# Recognition of ribosomal protein eL27 by a nanobody

The target was large ribosomal subunit protein eL27 from Pyrobotrys stellatus: MVKFLKSGKVVVVLSGRFAGKKAVIVRNFDDGTSSRPYGHALVVGLQKEPRKVTKRQSQKKQAKKSTLKTFIKTVNYNHLMPTRYTLDVDFKGVAAEAQENPTKKVEARKECKKLLEEKFKTGKNRWFFTKLRF

The starting binder was a nanobody, numbered here sequentially along its chain: EVQLVESGGGVVQPGGSLRLSCAASGFTISDVPTYWYRQAAGIERELIASIGRYGDTDYVDSVKGRFTISRDNSENTMYLQMNSLRAEDTGLYYCAKLDYERLLRALDSGGSAAVWGQGTLVTVSS

The predicted pose of the binder on its target:
Amino acid sequence: MVKFLKSGKVVVVLSGRFAGKKAVIVRNFDDGTSSRPYGHALVVGLQKEPRKVTKRQSQKKQAKKSTLKTFIKTVNYNHLMPTRYTLDVDFKGVAAEAQENPTKKVEARKECKKLLEEKFKTGKNRWFFTKLRF
Amino acid sequence: EVQLVESGGGVVQPGGSLRLSCAASGFTISDVPTYWYRQAAGIERELIASIGRYGDTDYVDSVKGRFTISRDNSENTMYLQMNSLRAEDTGLYYCAKLDYERLLRALDSGGSAAVWGQGTLVTVSS
């Protein structure tokens, strides 16, 4: 399992309030850190998926339905299930240290939201943006 | 056959307590993450608590400090101890387990990623 937990791998979170949510590994720490002496990963995931958008809907409705909500979390490997999928998105500026600073954490979430919304608008990777029914 | 059966629901006054049980069969309760969800009338099911393979627990903010999830591996049963109950805790309470084969199918073609119990009703009223 550890060999499948690399940057860009799509995982499903198995525990906590985001259980059942899809996320992508941004950075993995196979040997842990001093504060977390176990295998873990920084992930960016979808807290709220965008809704289906059609050409018949108004531009205002299309824009509203294209929004999504993200989360950034450090997750123990034991609470991640790898999938066969990868997501090629550069999450530049997302770091574990940003989670300890409220201002940096807010900016990181905004950047992740922007990047994922841009990916959603391409129409690629629809499986990632589809709500996983628990 | 994999099954989850909830019990222990009932009517209780505000401030009271209840203990819910989720008896598992067809799998070992400690081998996979398991969850408690609740559903109030007209609202989607919401996750309220989880317990992982290694006994690690987590809660949503609205129940933190009042609810305790646990399990007894010898009885193959998960529990939810609910204290300081409020009217807004009224609803149908379900347990669920993650199912890897269902998860794979759900990622590819849709469908449910979990196995659910049938629910047990909790009513908090004067």
């Amino acid at each position: 399992m550890v060999k499948f937990l690399k940057s860009g791998k799509v995982v499903v979170v198995l525990s906590g309030r985001f259980a059942g949510k899809k996320a992508v590994i941004v950075r993995n720490f196979d040997d842990g850190t001093s504060s977390r002496p176990y295998g873990h990963a920084l992930v960016v995931g979808l807290q709220k998926e965008p809704r289906k958008v059609t050409k018949r809907q108004s531009q205002k409705k299309q824009a509203k339905k294209s929004t999504l909500k993200t989360f950034i979390k450090t997750v123990n490997y034991n609470h991640l299930m790898p999938t066969r999928y990868t997501l090629d998105v550069d999450f530049k500026g997302v770091a574990a240290e940003a989670q300890e600073n409220p201002t940096k954490k807010v900016e990181a979430r905004k950047e992740c939201k922007k990047l994922l919304e841009e990916k959603f608008k391409t129409g690629k990777n629809r499986w990632f943006f589809t709500k996983l029914r628990f | 056959e994999v099954q989850l059966v909830e019990s222990g629901g009932g009517v209780v006054q505000p401030g009271g307590s209840l203990r819910l049980s989720c008896a598992a069969s067809g799998f070992t309760i400690s081998d996979v993450p398991t969850y408690w969800y609740r559903q109030a009338a007209g609202i989607e099911r919401e996750l309220i608590a989880s317990i992982g393979r290694y006994g690690d627990t987590d809660y949503v903010d609205s129940v933190k400090g009042r609810f305790t999830i646990s399990r007894d591996n010898s009885e193959n049963t998960m529990y939810l101890q609910m204290n300081s109950l409020r009217a807004e805790d009224t609803g149908l309470y379900y347990c669920a387990k993650l199912d890897y084969e269902r998860l794979l199918r759900a990622l590819d073609s849709g469908g449910s990623a979990a196995v659910w119990g049938q629910g047990t009703l909790v009513t908090v009223s004067s």

The site comprised three stretches of the target: a loop around L14 and G16, a segment from N78 to Y85, and the C-terminal tail ending in F134. The binder's CDR1 lay against target L14, its CDR2 met G16, N78 and H79, and its CDR3 covered M81, R84 and the tail. All structures and outcomes described here are a model's predictions, unverified by measurement.

## The target's terminal phenylalanine and G16 loop

The first variant was S109T/A114L, in CDR3. S109 had no lasting contact with the target, while A114 rested on target F134. Per the model, the pair probably enhanced recognition greatly, and it became the running best. T109 remained uninvolved, L114 stayed on F134, and binder D58 and L107 gained contacts with target K73 and W127, respectively. Leucine may have covered the aromatic ring more fully, although neither replacement was tested alone.

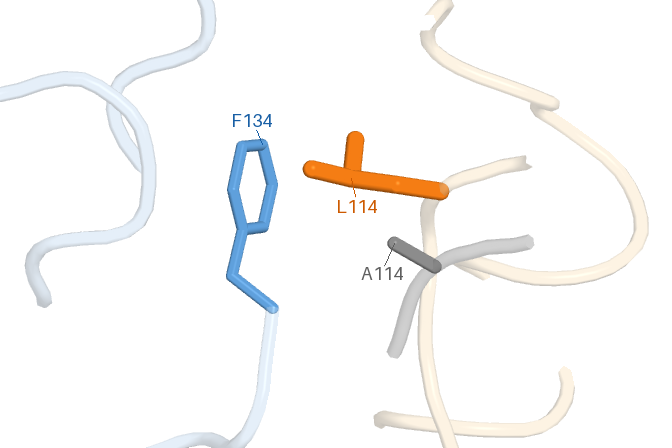
A114L beside target F134, with the old side chain gray, the new one orange and the target blue. Each close-up shows one of several predicted models, with close polar atoms joined by dashes; the discussion ignores those that don't recur across predictions.

In D58E/Y100L, the original aspartate had touched target G16, hydrogen-bonded to the R17 backbone and formed a salt bridge with K73, and the tyrosine had lain against target M81. The predicted outcome for target engagement was a large loss. E58 kept the salt bridge but left R17, while L100 still met M81. The longer acid may have fitted the loop poorly, or the aromatic ring may have been missed.

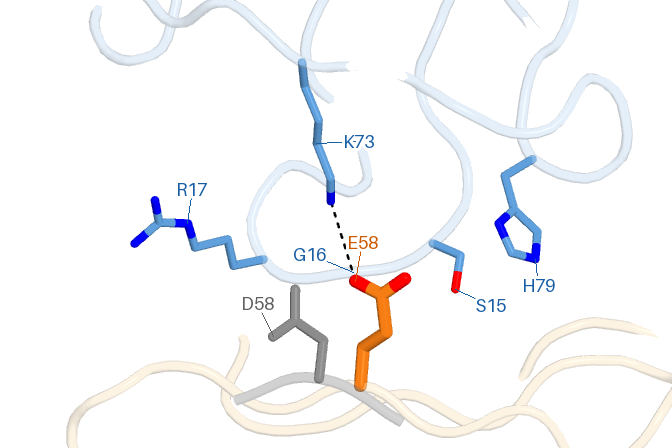
D58E among target S15, G16, R17, K73 and H79.

S50H/A113R replaced a serine hydrogen-bonded to the target's G16 backbone and an alanine touching its F134. Compared with the running best, the variant was predicted to reduce affinity sharply. The model could not place it reliably on the target, perhaps because one or both positions lacked room for a large side chain.

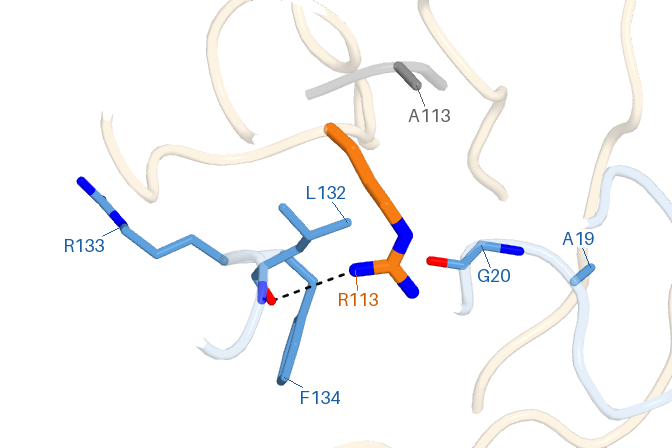
A113R with target A19, G20, L132, R133 and F134.

S112D altered a CDR3 serine that hydrogen-bonded to the backbone of target F134. With this replacement, the binder was expected to grip about as well as before, and it was not carried forward. D112 lay against target R133, while binder Y37 gained a hydrogen bond to the F134 backbone, possibly offsetting the one lost.

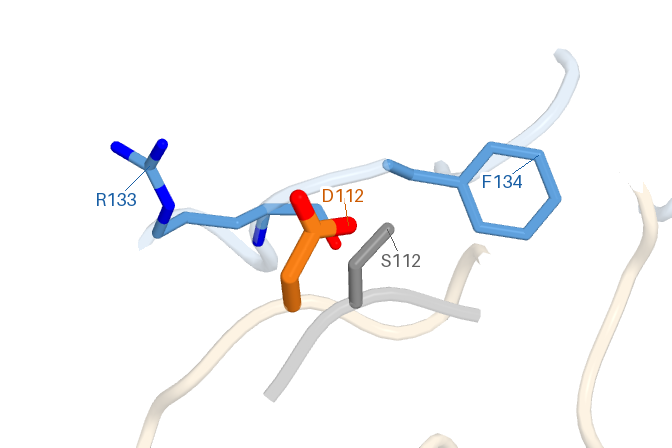
S112D near target R133 and F134.

## The surface around target M81 and its flanks

L98V/L107N changed two CDR3 leucines, the first touching target L14 and F134, the second T83 and W127. The computed consequence for complex formation was a large loss. No dependable binding arrangement emerged. Shortening one side chain and making the other polar plausibly removed needed hydrophobic surface.

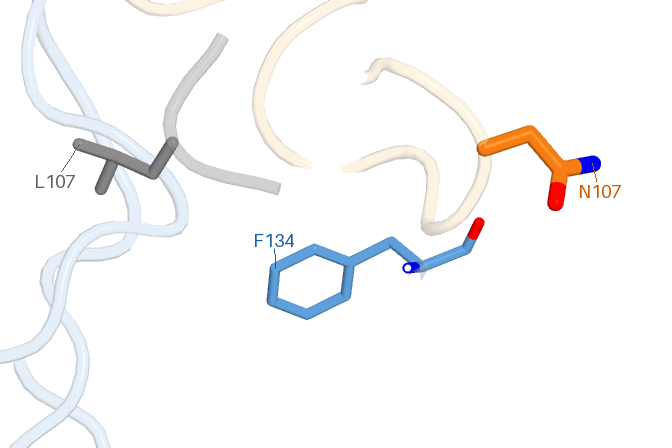
L107N and target F134, with the old binder superposed on the new pose.

Y100E/R102P replaced the tyrosine on target M81 and an arginine without a regular partner. Per the model, the pair probably impaired recognition severely. The binder's placement became uncertain. A charge beside methionine could have been unfavorable, and proline could have distorted CDR3.

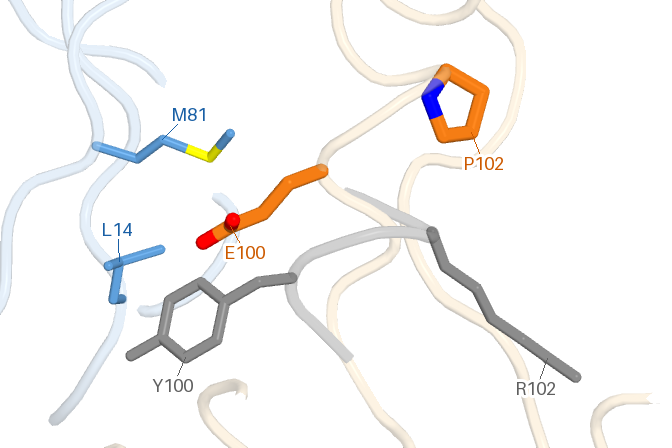
Y100E/R102P with target L14 and M81.

R53S/L114I involved a CDR2 arginine that grazed target H79 and the leucine on target F134. The predicted outcome for engagement was essentially no change, so the running best stood. S53 still grazed H79 and I114 still covered F134, suggesting that either branched hydrophobe could serve at 114. Binder D108 lost its salt bridge to target R84, while contacts formed with target S15 and H79.

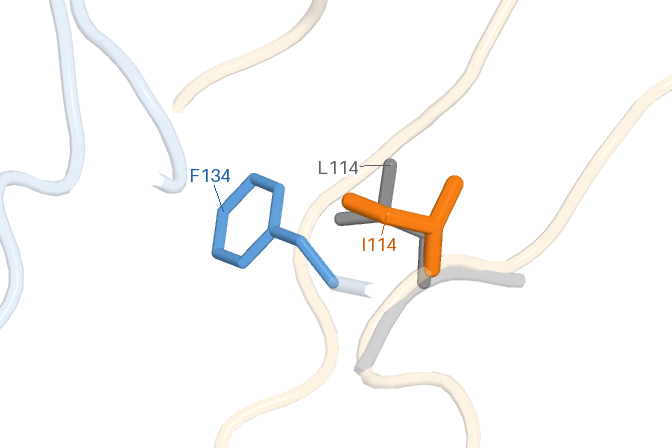
L114I beside target F134.

S50N/L107W enlarged both the serine bonded to the target's G16 backbone and the leucine on its T83 and W127. Compared with the running best, this variant was predicted to lower affinity greatly. N50 touched target S15 without the backbone bond, while W107 additionally reached target K22, Y85 and L132. Wider contact thus did not ensure a better fit. The lost hydrogen bond or the bulk of tryptophan may have been responsible.

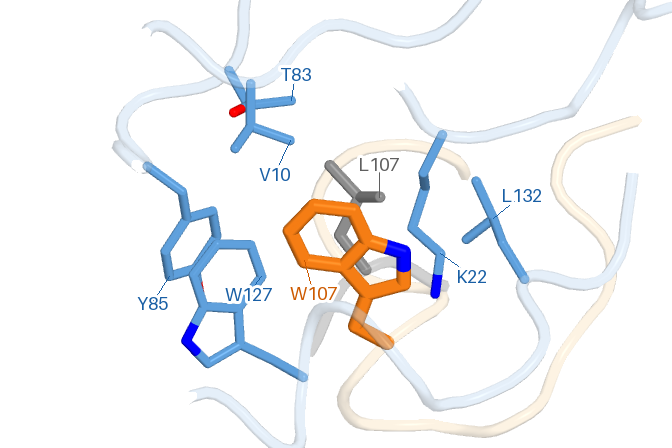
L107W among target K22, T83, Y85, W127 and L132, with the old binder superposed on the new pose.

## Around target R84 and R133

L104E introduced an acid at a CDR3 position that had made no persistent contact. With it, the binder was expected to grip slightly better, and this became the running best. E104 formed a salt bridge with target R84 and hydrogen-bonded to it through its own backbone. Charge pairing probably helped, though the loss of the salt bridge between binder E44 and target K131 may have limited the gain.

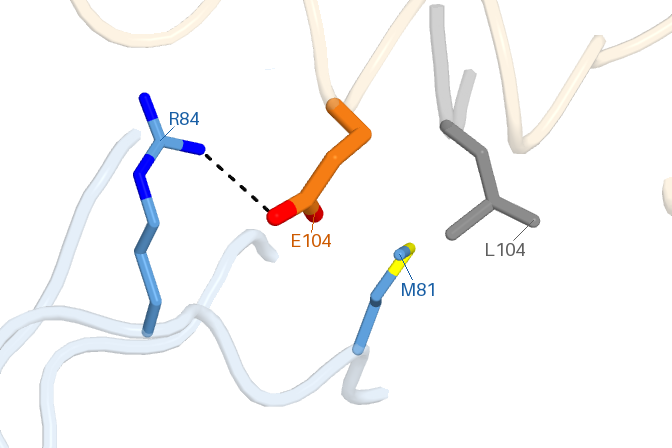
L104E near target M81 and R84.

G110K/G111L gave side chains to two CDR3 glycines. G110 had skimmed target T130, K131 and R133, and G111 had shared a backbone hydrogen bond with R133. For complex formation, the modelled consequence was a large loss. K110 brought a positive charge close to R133, and L111 lost the hydrogen bond. Repulsion and reduced backbone freedom were both plausible causes.

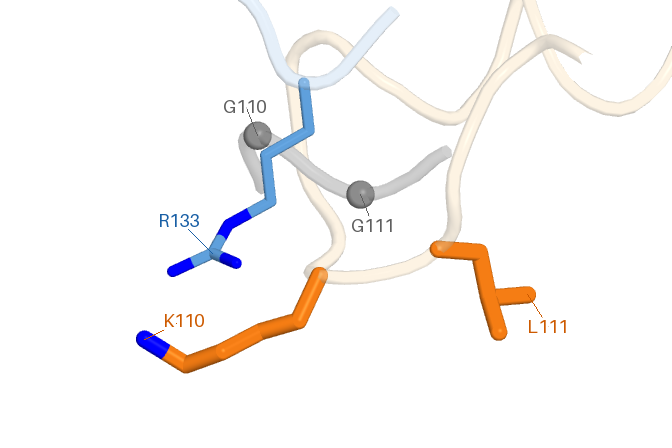
G110K/G111L beside target R133, with the old binder superposed on the new pose.

R53I/E104L replaced an arginine that by now had no stable contact and reverted the glutamate paired with target R84. Per the model, it probably enhanced recognition slightly, and it became the running best. The binder shifted, with I53 lying against target H79 and hydrogen-bonding to it through its own backbone, while L104 only brushed target M81. Because this design differed from the earlier S109T/A114L variant solely by R53I, the net gain over that variant belonged to isoleucine, which perhaps suited the histidine ring better than a flexible cation did.

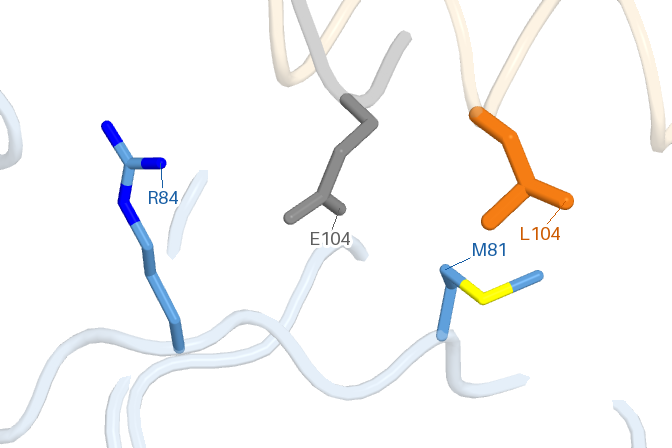
E104L near target M81 and R84.

## Contacts at target M81 and H79

L103M changed a CDR3 leucine resting on target M81. The predicted outcome for engagement was a large loss. M103 reached target V12 and L132 as well as M81, but the binder moved, giving up contacts with target S15, A19 and K131 while gaining others. The longer side chain may have displaced the rest of the interface, though the contacts alone did not explain so large an effect.

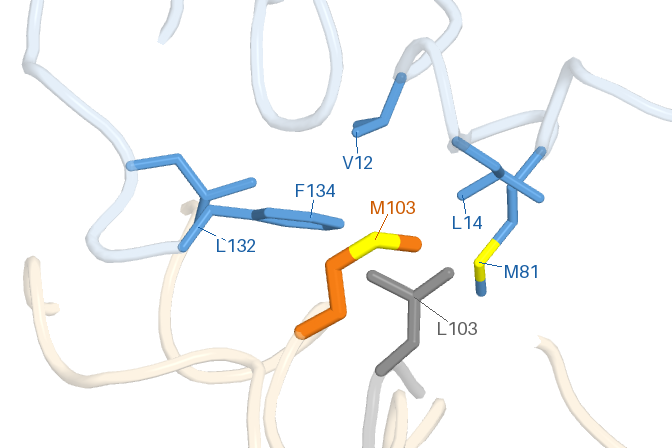
L103M among target V12, L14, M81, L132 and F134.

D58Q/D108E altered two aspartates, the first engaging target G16, R17 and K73, the second paired with target R84. Compared with the running best, the variant was predicted to weaken affinity considerably. E108 kept its salt bridge and added a hydrogen bond to target Y85. Q58 bonded to target S15, H79 and the G16 backbone but abandoned R17 and K73, making it the likelier, though unproven, cause.

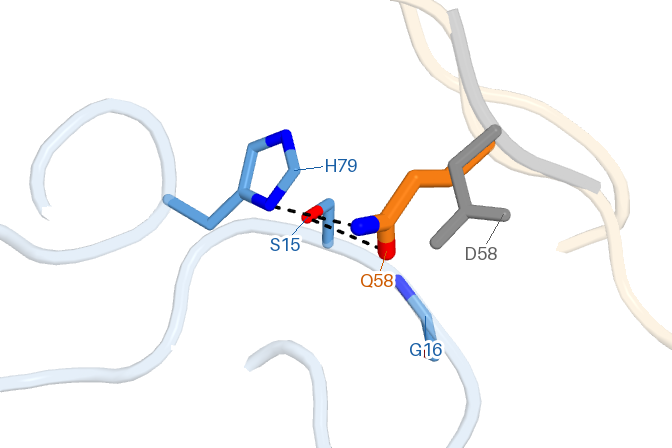
D58Q with target S15, G16 and H79, with the old binder superposed on the new pose.

I53S/Y59E replaced the isoleucine on target H79 and a tyrosine at the fringe of target R17. With this pair, the binder was expected to grip less well. S53 scarcely reached H79, and E59 formed no salt bridge with R17, which instead lay near the like charge of binder K64. The result was consistent with a useful role for isoleucine, although Y59E may have contributed.

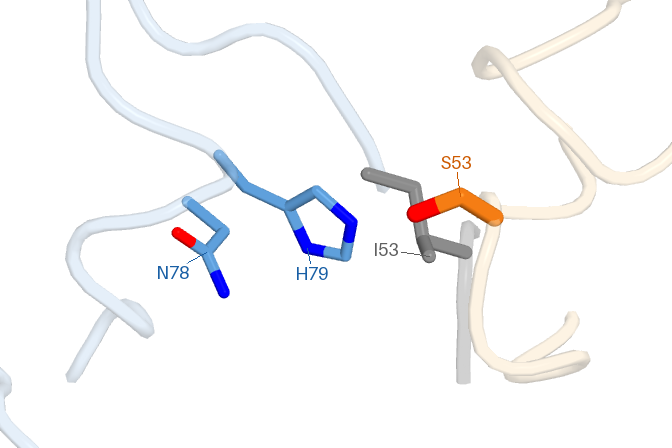
I53S near target N78 and H79.

## What the target favors

The best design carried R53I/S109T/A114L and was predicted to bind far better than the starting nanobody, with moderate confidence in its modelled interface: EVQLVESGGGVVQPGGSLRLSCAASGFTISDVPTYWYRQAAGIERELIASIGIYGDTDYVDSVKGRFTISRDNSENTMYLQMNSLRAEDTGLYYCAKLDYERLLRALDTGGSALVWGQGTLVTVSS

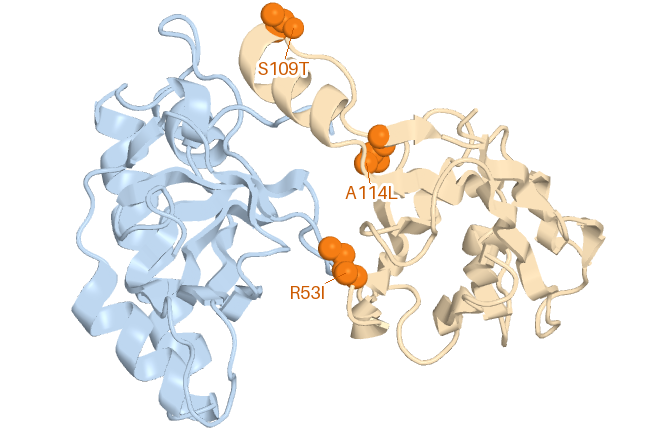
The whole final complex, with the target pale blue, the binder pale orange and the R53I/S109T/A114L side chains as orange spheres.

The predictions favored a hydrophobic CDR3 face, with binder L98 on target L14 and F134, Y100 and L103 on target M81, and L107 on target T83 and W127. Target F134 appeared to suit leucine or isoleucine at binder position 114, beside a small A113. In CDR2, the preferred design had isoleucine at 53 against target H79, serine at 50 bonding to the target's G16 loop, and aspartate at 58 reaching both target K73 and the R17 backbone. Acids were tolerated at binder positions 104 and 112, near target arginines.

The predictions disfavored methionine at binder position 103. They also disfavored variants that enlarged S50 or A113, replaced D58 or Y100, altered L98 or L107, or filled the glycine pair beside target R133, although these replacements came in pairs and their separate costs remained uncertain.